The binder covered a surface of helix, strand and loop on a thioredoxin family protein from a Thermoplasmata archaeon. It was a 79-residue minibinder that presented its first two helices to this surface. None of the binders described here was made or assayed, so all structures and binding effects are predictions.

Target sequence: MDPVDLEFVGDSDWEESVLGAEGAVLVEFWSPTCAVCRVMEPRLQRVVEDLADRAAFFRVDVTEEEDLLWAYEVMSTPTFIAFRDTEPVGALYGEVDVTELENLLLDAIEGQR

Starting binder sequence: SVTVLDPEKTAALLEMFRRYMRDIYRRLKEKGNLTKEEIKSILETHLDRVVDFFAELGIVISEDVIESMEEIIEEVVEE

Here is the predicted structure of the unmutated complex.
Amino acid sequence: MDPVDLEFVGDSDWEESVLGAEGAVLVEFWSPTCAVCRVMEPRLQRVVEDLADRAAFFRVDVTEEEDLLWAYEVMSTPTFIAFRDTEPVGALYGEVDVTELENLLLDAIEGQR
Amino acid sequence: SVTVLDPEKTAALLEMFRRYMRDIYRRLKEKGNLTKEEIKSILETHLDRVVDFFAELGIVISEDVIESMEEIIEEVVEE
Repeated sequence: MDPVDLEFVGDSDWEESVLGAEGAVLVEFWSPTCAVCRVMEPRLQRVVEDLADRAAFFRVDVTEEEDLLWAYEVMSTPTFIAFRDTEPVGALYGEVDVTELENLLLDAIEGQR
Repeated sequence: SVTVLDPEKTAALLEMFRRYMRDIYRRLKEKGNLTKEEIKSILETHLDRVVDFFAELGIVISEDVIESMEEIIEEVVEE
């Protein structure tokens, strides 16, 4: 299985990459030592394969980006946050099914109106 | 190398933790097949992960703060 090739973002490019994206974004808050993140890699890869033409995907290394953790109230890894326009619209924590993760992102893609 | 949060950051962390627990509780209730005791056990596991998360970042959560987090779990489950 090919690894997920997500672009890392941090505070310095957050506004341009995540908040400036057109449409929906999914961000994984992750760390190099996170065992559950490794369990989630193939599930995240499936979501990327299914939805990459409809959303952008990024990863944050929590050990490097403390200001983002406090700004988005991240308390564990992995934390998945979906964004629409400039607003977080939902989050999931820890080990979750592919369906749950896809539904989080689909809610952002389709909007909440 | 080890940091203990000041009182203002501790208060903020506890409010963040409350919101975090409420969100997890809501999702577990929506799945519909868990008792309150099972949900509480799962929330306690998430508390352990939160403690480990901040420890990896060099932040030690004191025993007093952990006790407050346990009280928050009790409050969330009883809502």

The covered surface included the target's helical L69 and W70, a loop running from E73 through M75 to T77, and a strand bearing L92 and Y93. The target's T33, V62, T63 and E100 lay around the edges. Each design was made from, and compared with, the best one so far, called the template.

## Design 1: positions 16, 24, 49 and 53

Following swaps of M to L at position 16, I to R at 24, R to K at 49 and F to Y at 53, predicted binding was greatly reduced. No reliable complex emerged. In the template, F53 nestled among the target's V62, L69 and V74 through T77, M16 touched W70, E73 and M75, and I24 met Y93. A hydroxyl or charge may have suited these sites poorly, but no swap could be blamed individually.

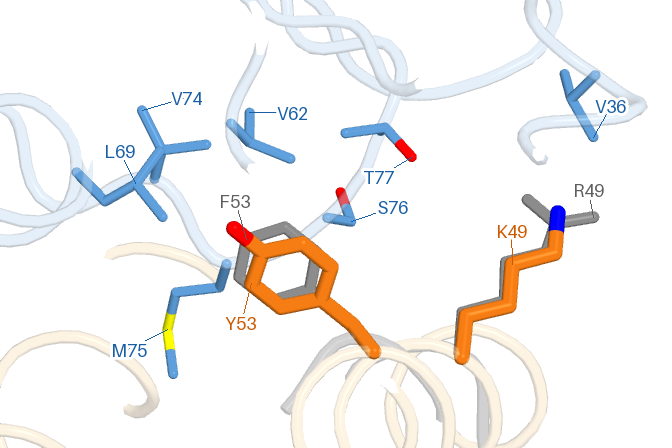
F53Y and R49K, laid onto the template's pose near target V62, L69 and M75, with old side chains gray, new ones orange and target residues blue. These views use one predicted model apiece and draw its polar contacts as dashes; the description keeps to bonds found in a majority of the models.

## Design 2: position 24

With I to L at position 24, computed affinity stayed about where it was. Leucine only grazed the target's Y93, against which isoleucine had rested. The binder's H46 gained contact with Y93 and its Y20 lay closer against target S76, perhaps compensating, while L57 left target V62. The template was kept.

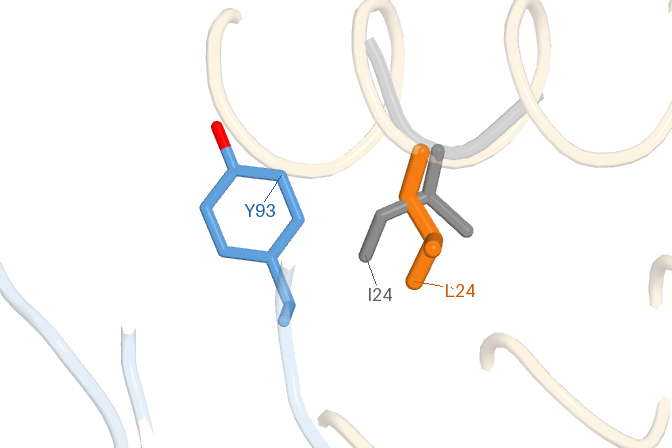
I24L beside target Y93.

## Design 3: positions 19, 20, 31 and 56

The variant combining R to D at position 19, Y to I at 20, K to R at 31 and E to D at 56 was expected to bind far less tightly than the template. D19 put a negative charge beside the target's E73, where arginine had formed a salt bridge. I20 still touched target M75 and Y93 but could not hydrogen-bond to S76. The salt bridge to target E100 and the hydrogen bond to T33 also disappeared, so several losses may have added up.

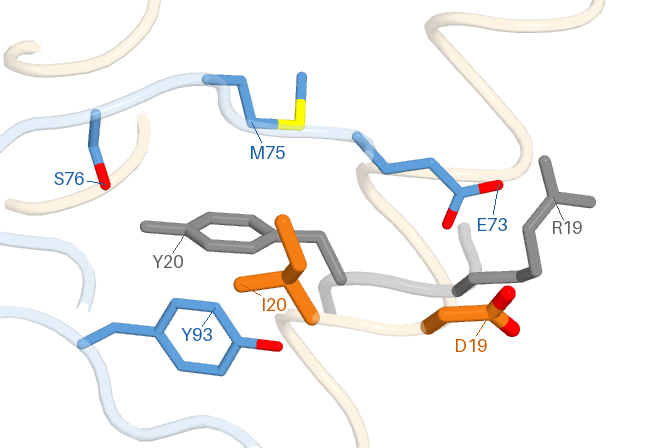
Y20I and R19D with target E73, M75, S76 and Y93.

## Design 4: positions 27, 50, 53 and 57

As a result of R to A at position 27, V to I at 50, F to W at 53 and L to R at 57, predicted affinity decreased sharply. The binder could not be placed with confidence. Its V50, F53 and L57 had covered a largely nonpolar patch including target V62, L69 and M75, and R27 had reached L92. Extra bulk and charge plausibly disrupted that fit.

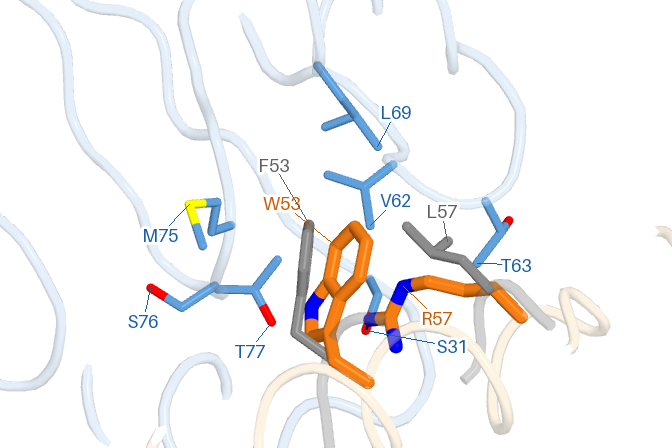
F53W and L57R near target V62, T63, L69 and M75.

## Design 5: position 50

Following V to S at position 50, modelled binding was enhanced. Valine had simply leaned on the target's M75, whereas serine hydrogen-bonded to that residue's backbone. The binder's L13 lost its contact with M75, but satisfying a backbone polar group with a small side chain apparently mattered more. This design became the template.

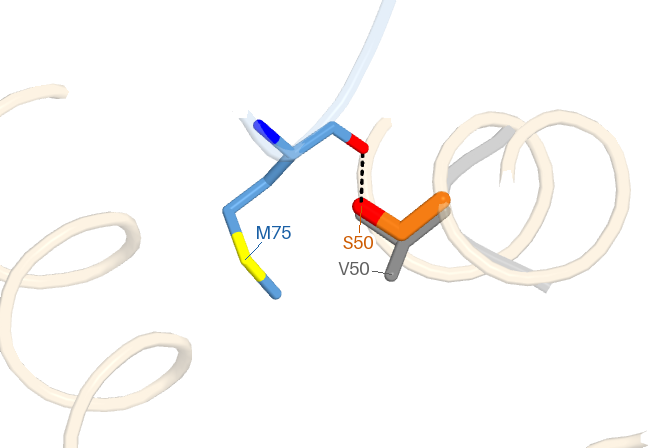
V50S beside target M75.

## Design 6: positions 12, 46, 48 and 56

With A to R at position 12, H to R at 46, D to A at 48 and E to D at 56, predicted affinity rose. Unlike alanine, R12 reached the target's W70, lying against it and hydrogen-bonding to its backbone. R46 exchanged histidine's contact with target Y93 for a backbone hydrogen bond, and binder L13 regained target M75.

Position 48 made no lasting contact in either form. The shorter D56 gave up hydrogen bonds to target S31 and T33 and contact with T63. The arginines were therefore the likeliest contributors, though neither was tried alone. All four swaps joined S50 in the new template.

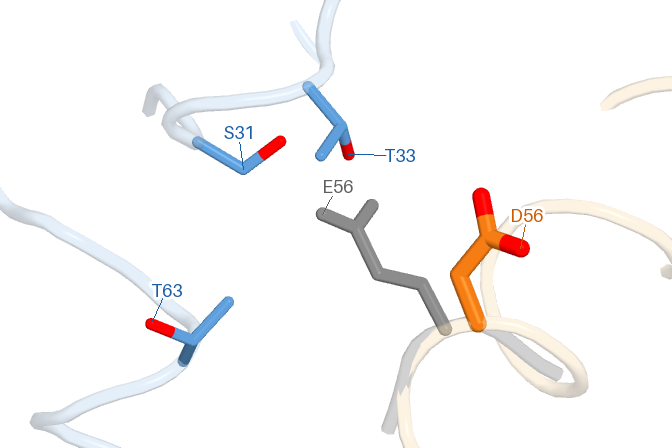
E56D with target S31, T33 and T63.

## Design 7: position 20

Taken alone, Y to E at position 20 was predicted to loosen binding greatly. Tyrosine had spanned the target's M75 and Y93 while hydrogen-bonding to S76, and glutamate retained only the Y93 contact. A carboxylate was probably a poor substitute for a ring that covered nonpolar surface and positioned a hydroxyl.

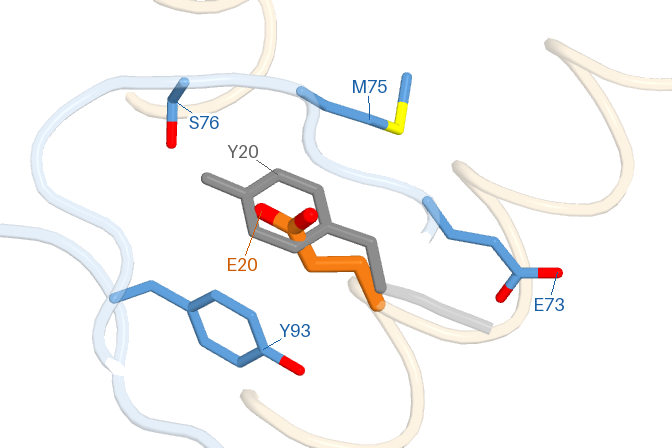
Y20E with target E73, M75, S76 and Y93.

## Design 8: positions 17, 23, 54 and 57

As a result of F to I at position 17, D to M at 23, F to W at 54 and L to H at 57, computed affinity dropped steeply. No dependable binding mode was found. Both phenylalanines had bordered the target's M75, D23 had hydrogen-bonded to Y93, and L57 had touched V62 and T63. With all these sites altered together, the cause remained open.

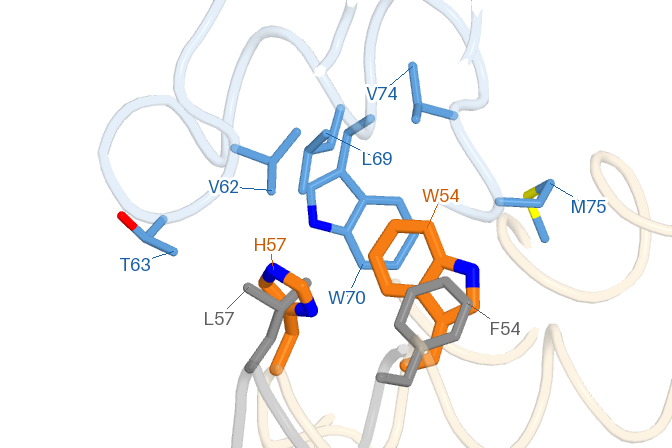
L57H and F54W near target V62, T63, W70 and M75.

## Design 9: position 23

Following D to F at position 23, predicted binding was severely reduced. The binder adopted a different pose, in which F23 met the target's E15, L19 and G20. Aspartate had both touched and hydrogen-bonded to target Y93, so this small polar group may have helped fix the binder's orientation.

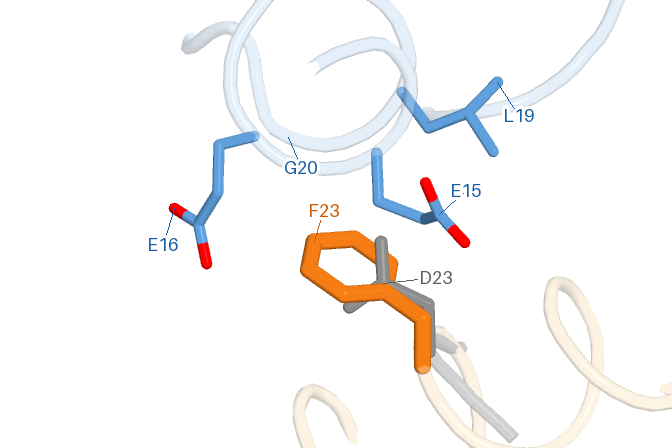
D23F near target E15, E16, L19 and G20, with the old binder laid onto the new pose.

## Design 10: position 70

With E to K at position 70, modelled affinity was essentially unchanged. This residue lay in the binder's third helix, and neither side chain engaged the target, which probably explained why charge reversal was tolerated. The swap was not retained.

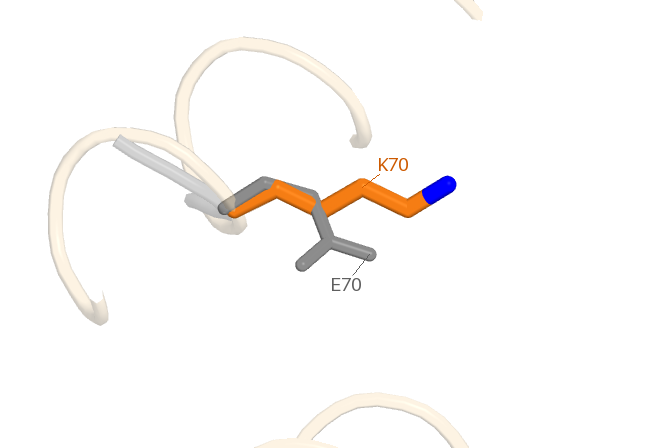
E70K, with no target residue close enough to be drawn.

## Design 11: position 68

Taken alone, S to E at position 68 gave a variant expected to bind about as tightly as the template. This was another third-helix site with no persistent target contact before or after, and the template kept its serine.

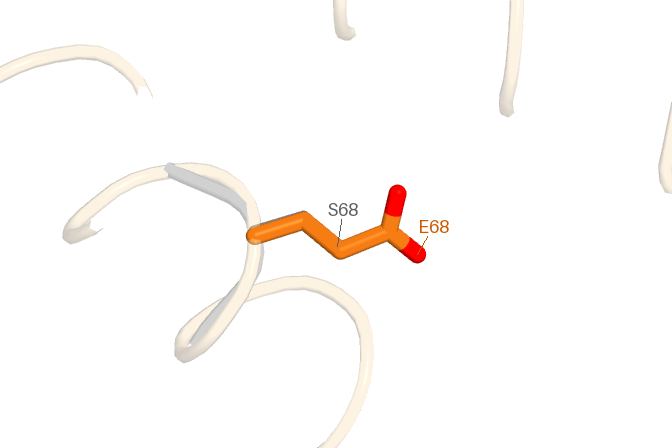
S68E, with no target residue near enough to show.

## Design 12: position 31

As a result of K to S at position 31, the binder lost some side-chain length and a charge, and its predicted affinity held. The salt bridge to the target's E100 vanished without replacement. Ion pairs at an interface's edge compete with water, and this one evidently added little. The template was unchanged.

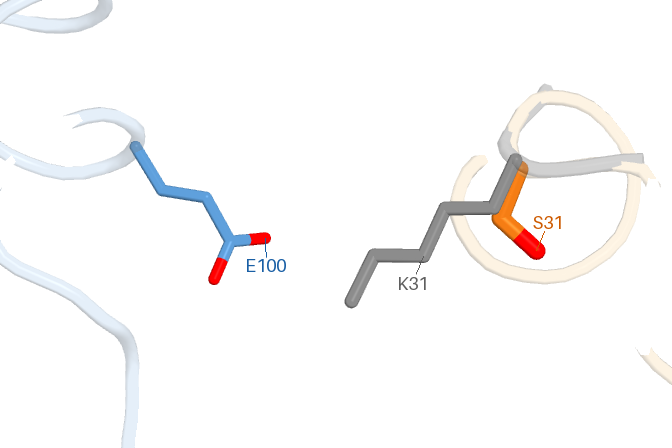
K31S with target E100.

## Design 13: positions 9, 13, 16 and 27

Following K to D at position 9, L to R at 13, M to Q at 16 and R to A at 27, computed binding was much reduced. No credible pose remained. K9, L13 and M16 had all lain against the target's W70, with the latter two also covering M75, and R27 had touched L92 and hydrogen-bonded to the A91 backbone. Replacing the nonpolar cover with polar groups was a plausible, though unisolated, cause.

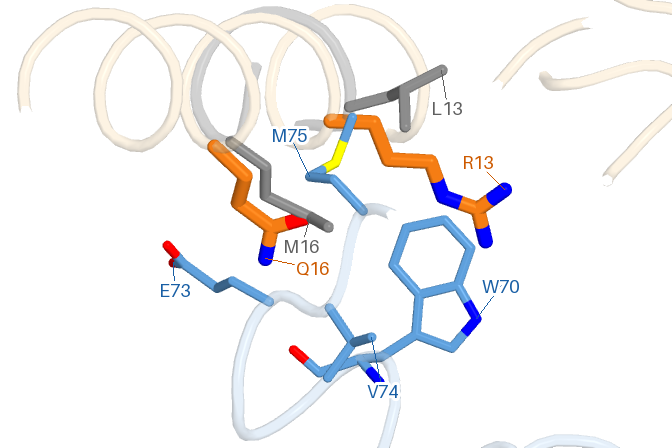
M16Q and L13R, laid onto the template's pose near target W70, E73, V74 and M75.

## Design 14: position 54

With F to Y at position 54, predicted affinity remained roughly level. Tyrosine preserved the contact with the target's M75, added L69 and W70, and hydrogen-bonded to the V74 backbone. The contacts did not explain why no gain followed, and phenylalanine stayed in the template.

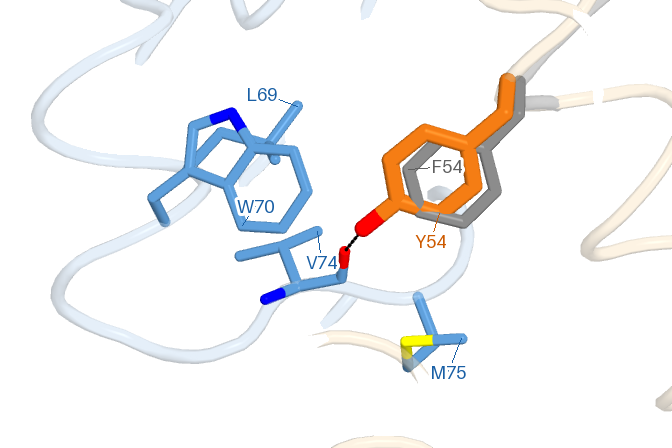
F54Y with target L69, W70, V74 and M75.

## Design 15: positions 12, 13, 17 and 19

The variant carrying R to L at position 12, L to F at 13, F to Y at 17 and R to K at 19 was predicted to bind far more weakly than the template. L12 lost arginine's hold on the target's W70, and Y17 only brushed M75. F13 kept both contacts, K19 preserved the salt bridge to target E73, and binder F54 and I59 settled against W70. The losses thus pointed tentatively to positions 12 and 17.

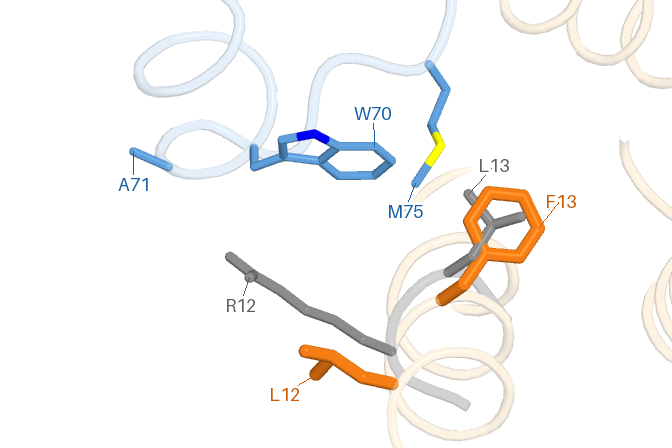
L13F and R12L with target W70, A71 and M75.

## Design 16: positions 20, 46, 50 and 59

As a result of Y to M at position 20, R to L at 46, S to L at 50 and I to E at 59, modelled affinity decreased greatly. The first three swaps removed hydrogen bonds to the target's S76 and to the Y93 and M75 backbones. Binder D23 also left Y93, and F17 left M75. E59, in a binder loop, brought like charge near target E66. New contacts from binder K9 to E66 and F54 to W70 apparently could not compensate.

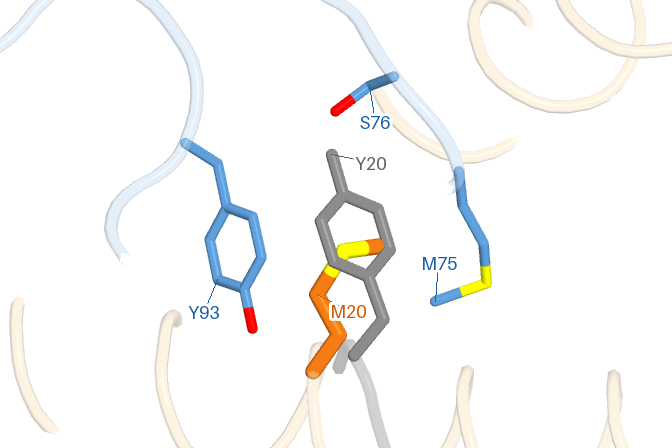
Y20M with target M75, S76 and Y93.

## Design 17: position 50

Following S to F at position 50, predicted binding was strongly reduced. Phenylalanine touched the target's M75 but could not bond to its backbone. Binder F54 gained target W70, but L13 and F17 lost M75, and Y20 lost its hydrogen bond to S76. The large ring seemed to displace its neighbors, consistent with the advantage of serine over valine.

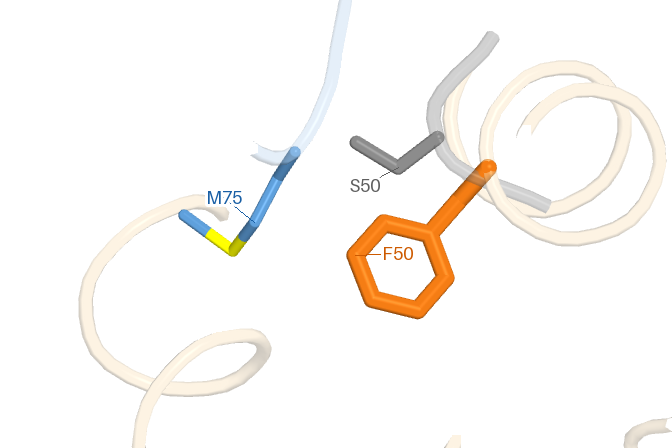
S50F beside target M75.

## What the target favored

The best design overall was design 6, which carried R12, R46, A48, S50 and D56 and was predicted to bind better than the starting sequence, with a confidently modelled interface.

Final binder sequence: SVTVLDPEKTARLLEMFRRYMRDIYRRLKEKGNLTKEEIKSILETRLARSVDFFADLGIVISEDVIESMEEIIEEVVEE

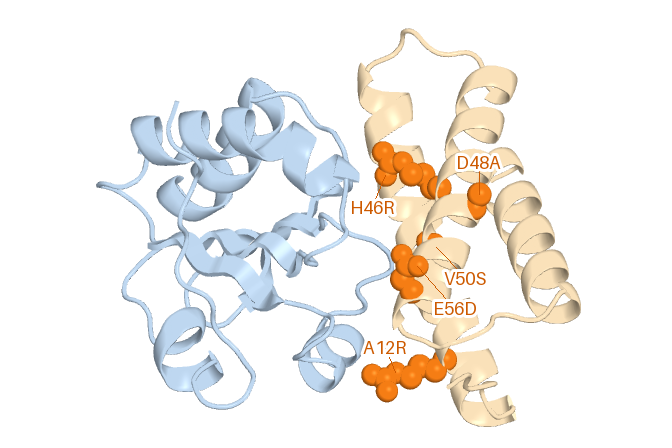
The final complex, with the target pale blue, the binder pale orange and side chains differing from the start as orange spheres.

The predictions favored nonpolar cover over the target's W70, M75 and nearby V62 and L69, supplied by binder L13, M16, F17, F53, F54 and L57. Support for most of these came from contacts and combined swaps, although position 54 clearly tolerated either aromatic residue, F or Y.

Well-placed hydrogen bonds complemented that cover. Single swaps favored a small serine at binder position 50 for the target's M75 backbone, tyrosine at 20 for M75, S76 and Y93, and aspartate at 23 for Y93. Less certainly, the predictions favored arginines at 12 and 46 for the W70 and Y93 backbones, and a positive charge at 19 opposite E73.

Binder positions 24, 31, 68 and 70 tolerated the single swaps tried. The changes to avoid were a bulky ring at 50 or 23, loss of the tyrosine at 20 and, more tentatively, charges within the nonpolar cover or acidic side chains facing the target's E66 and E73.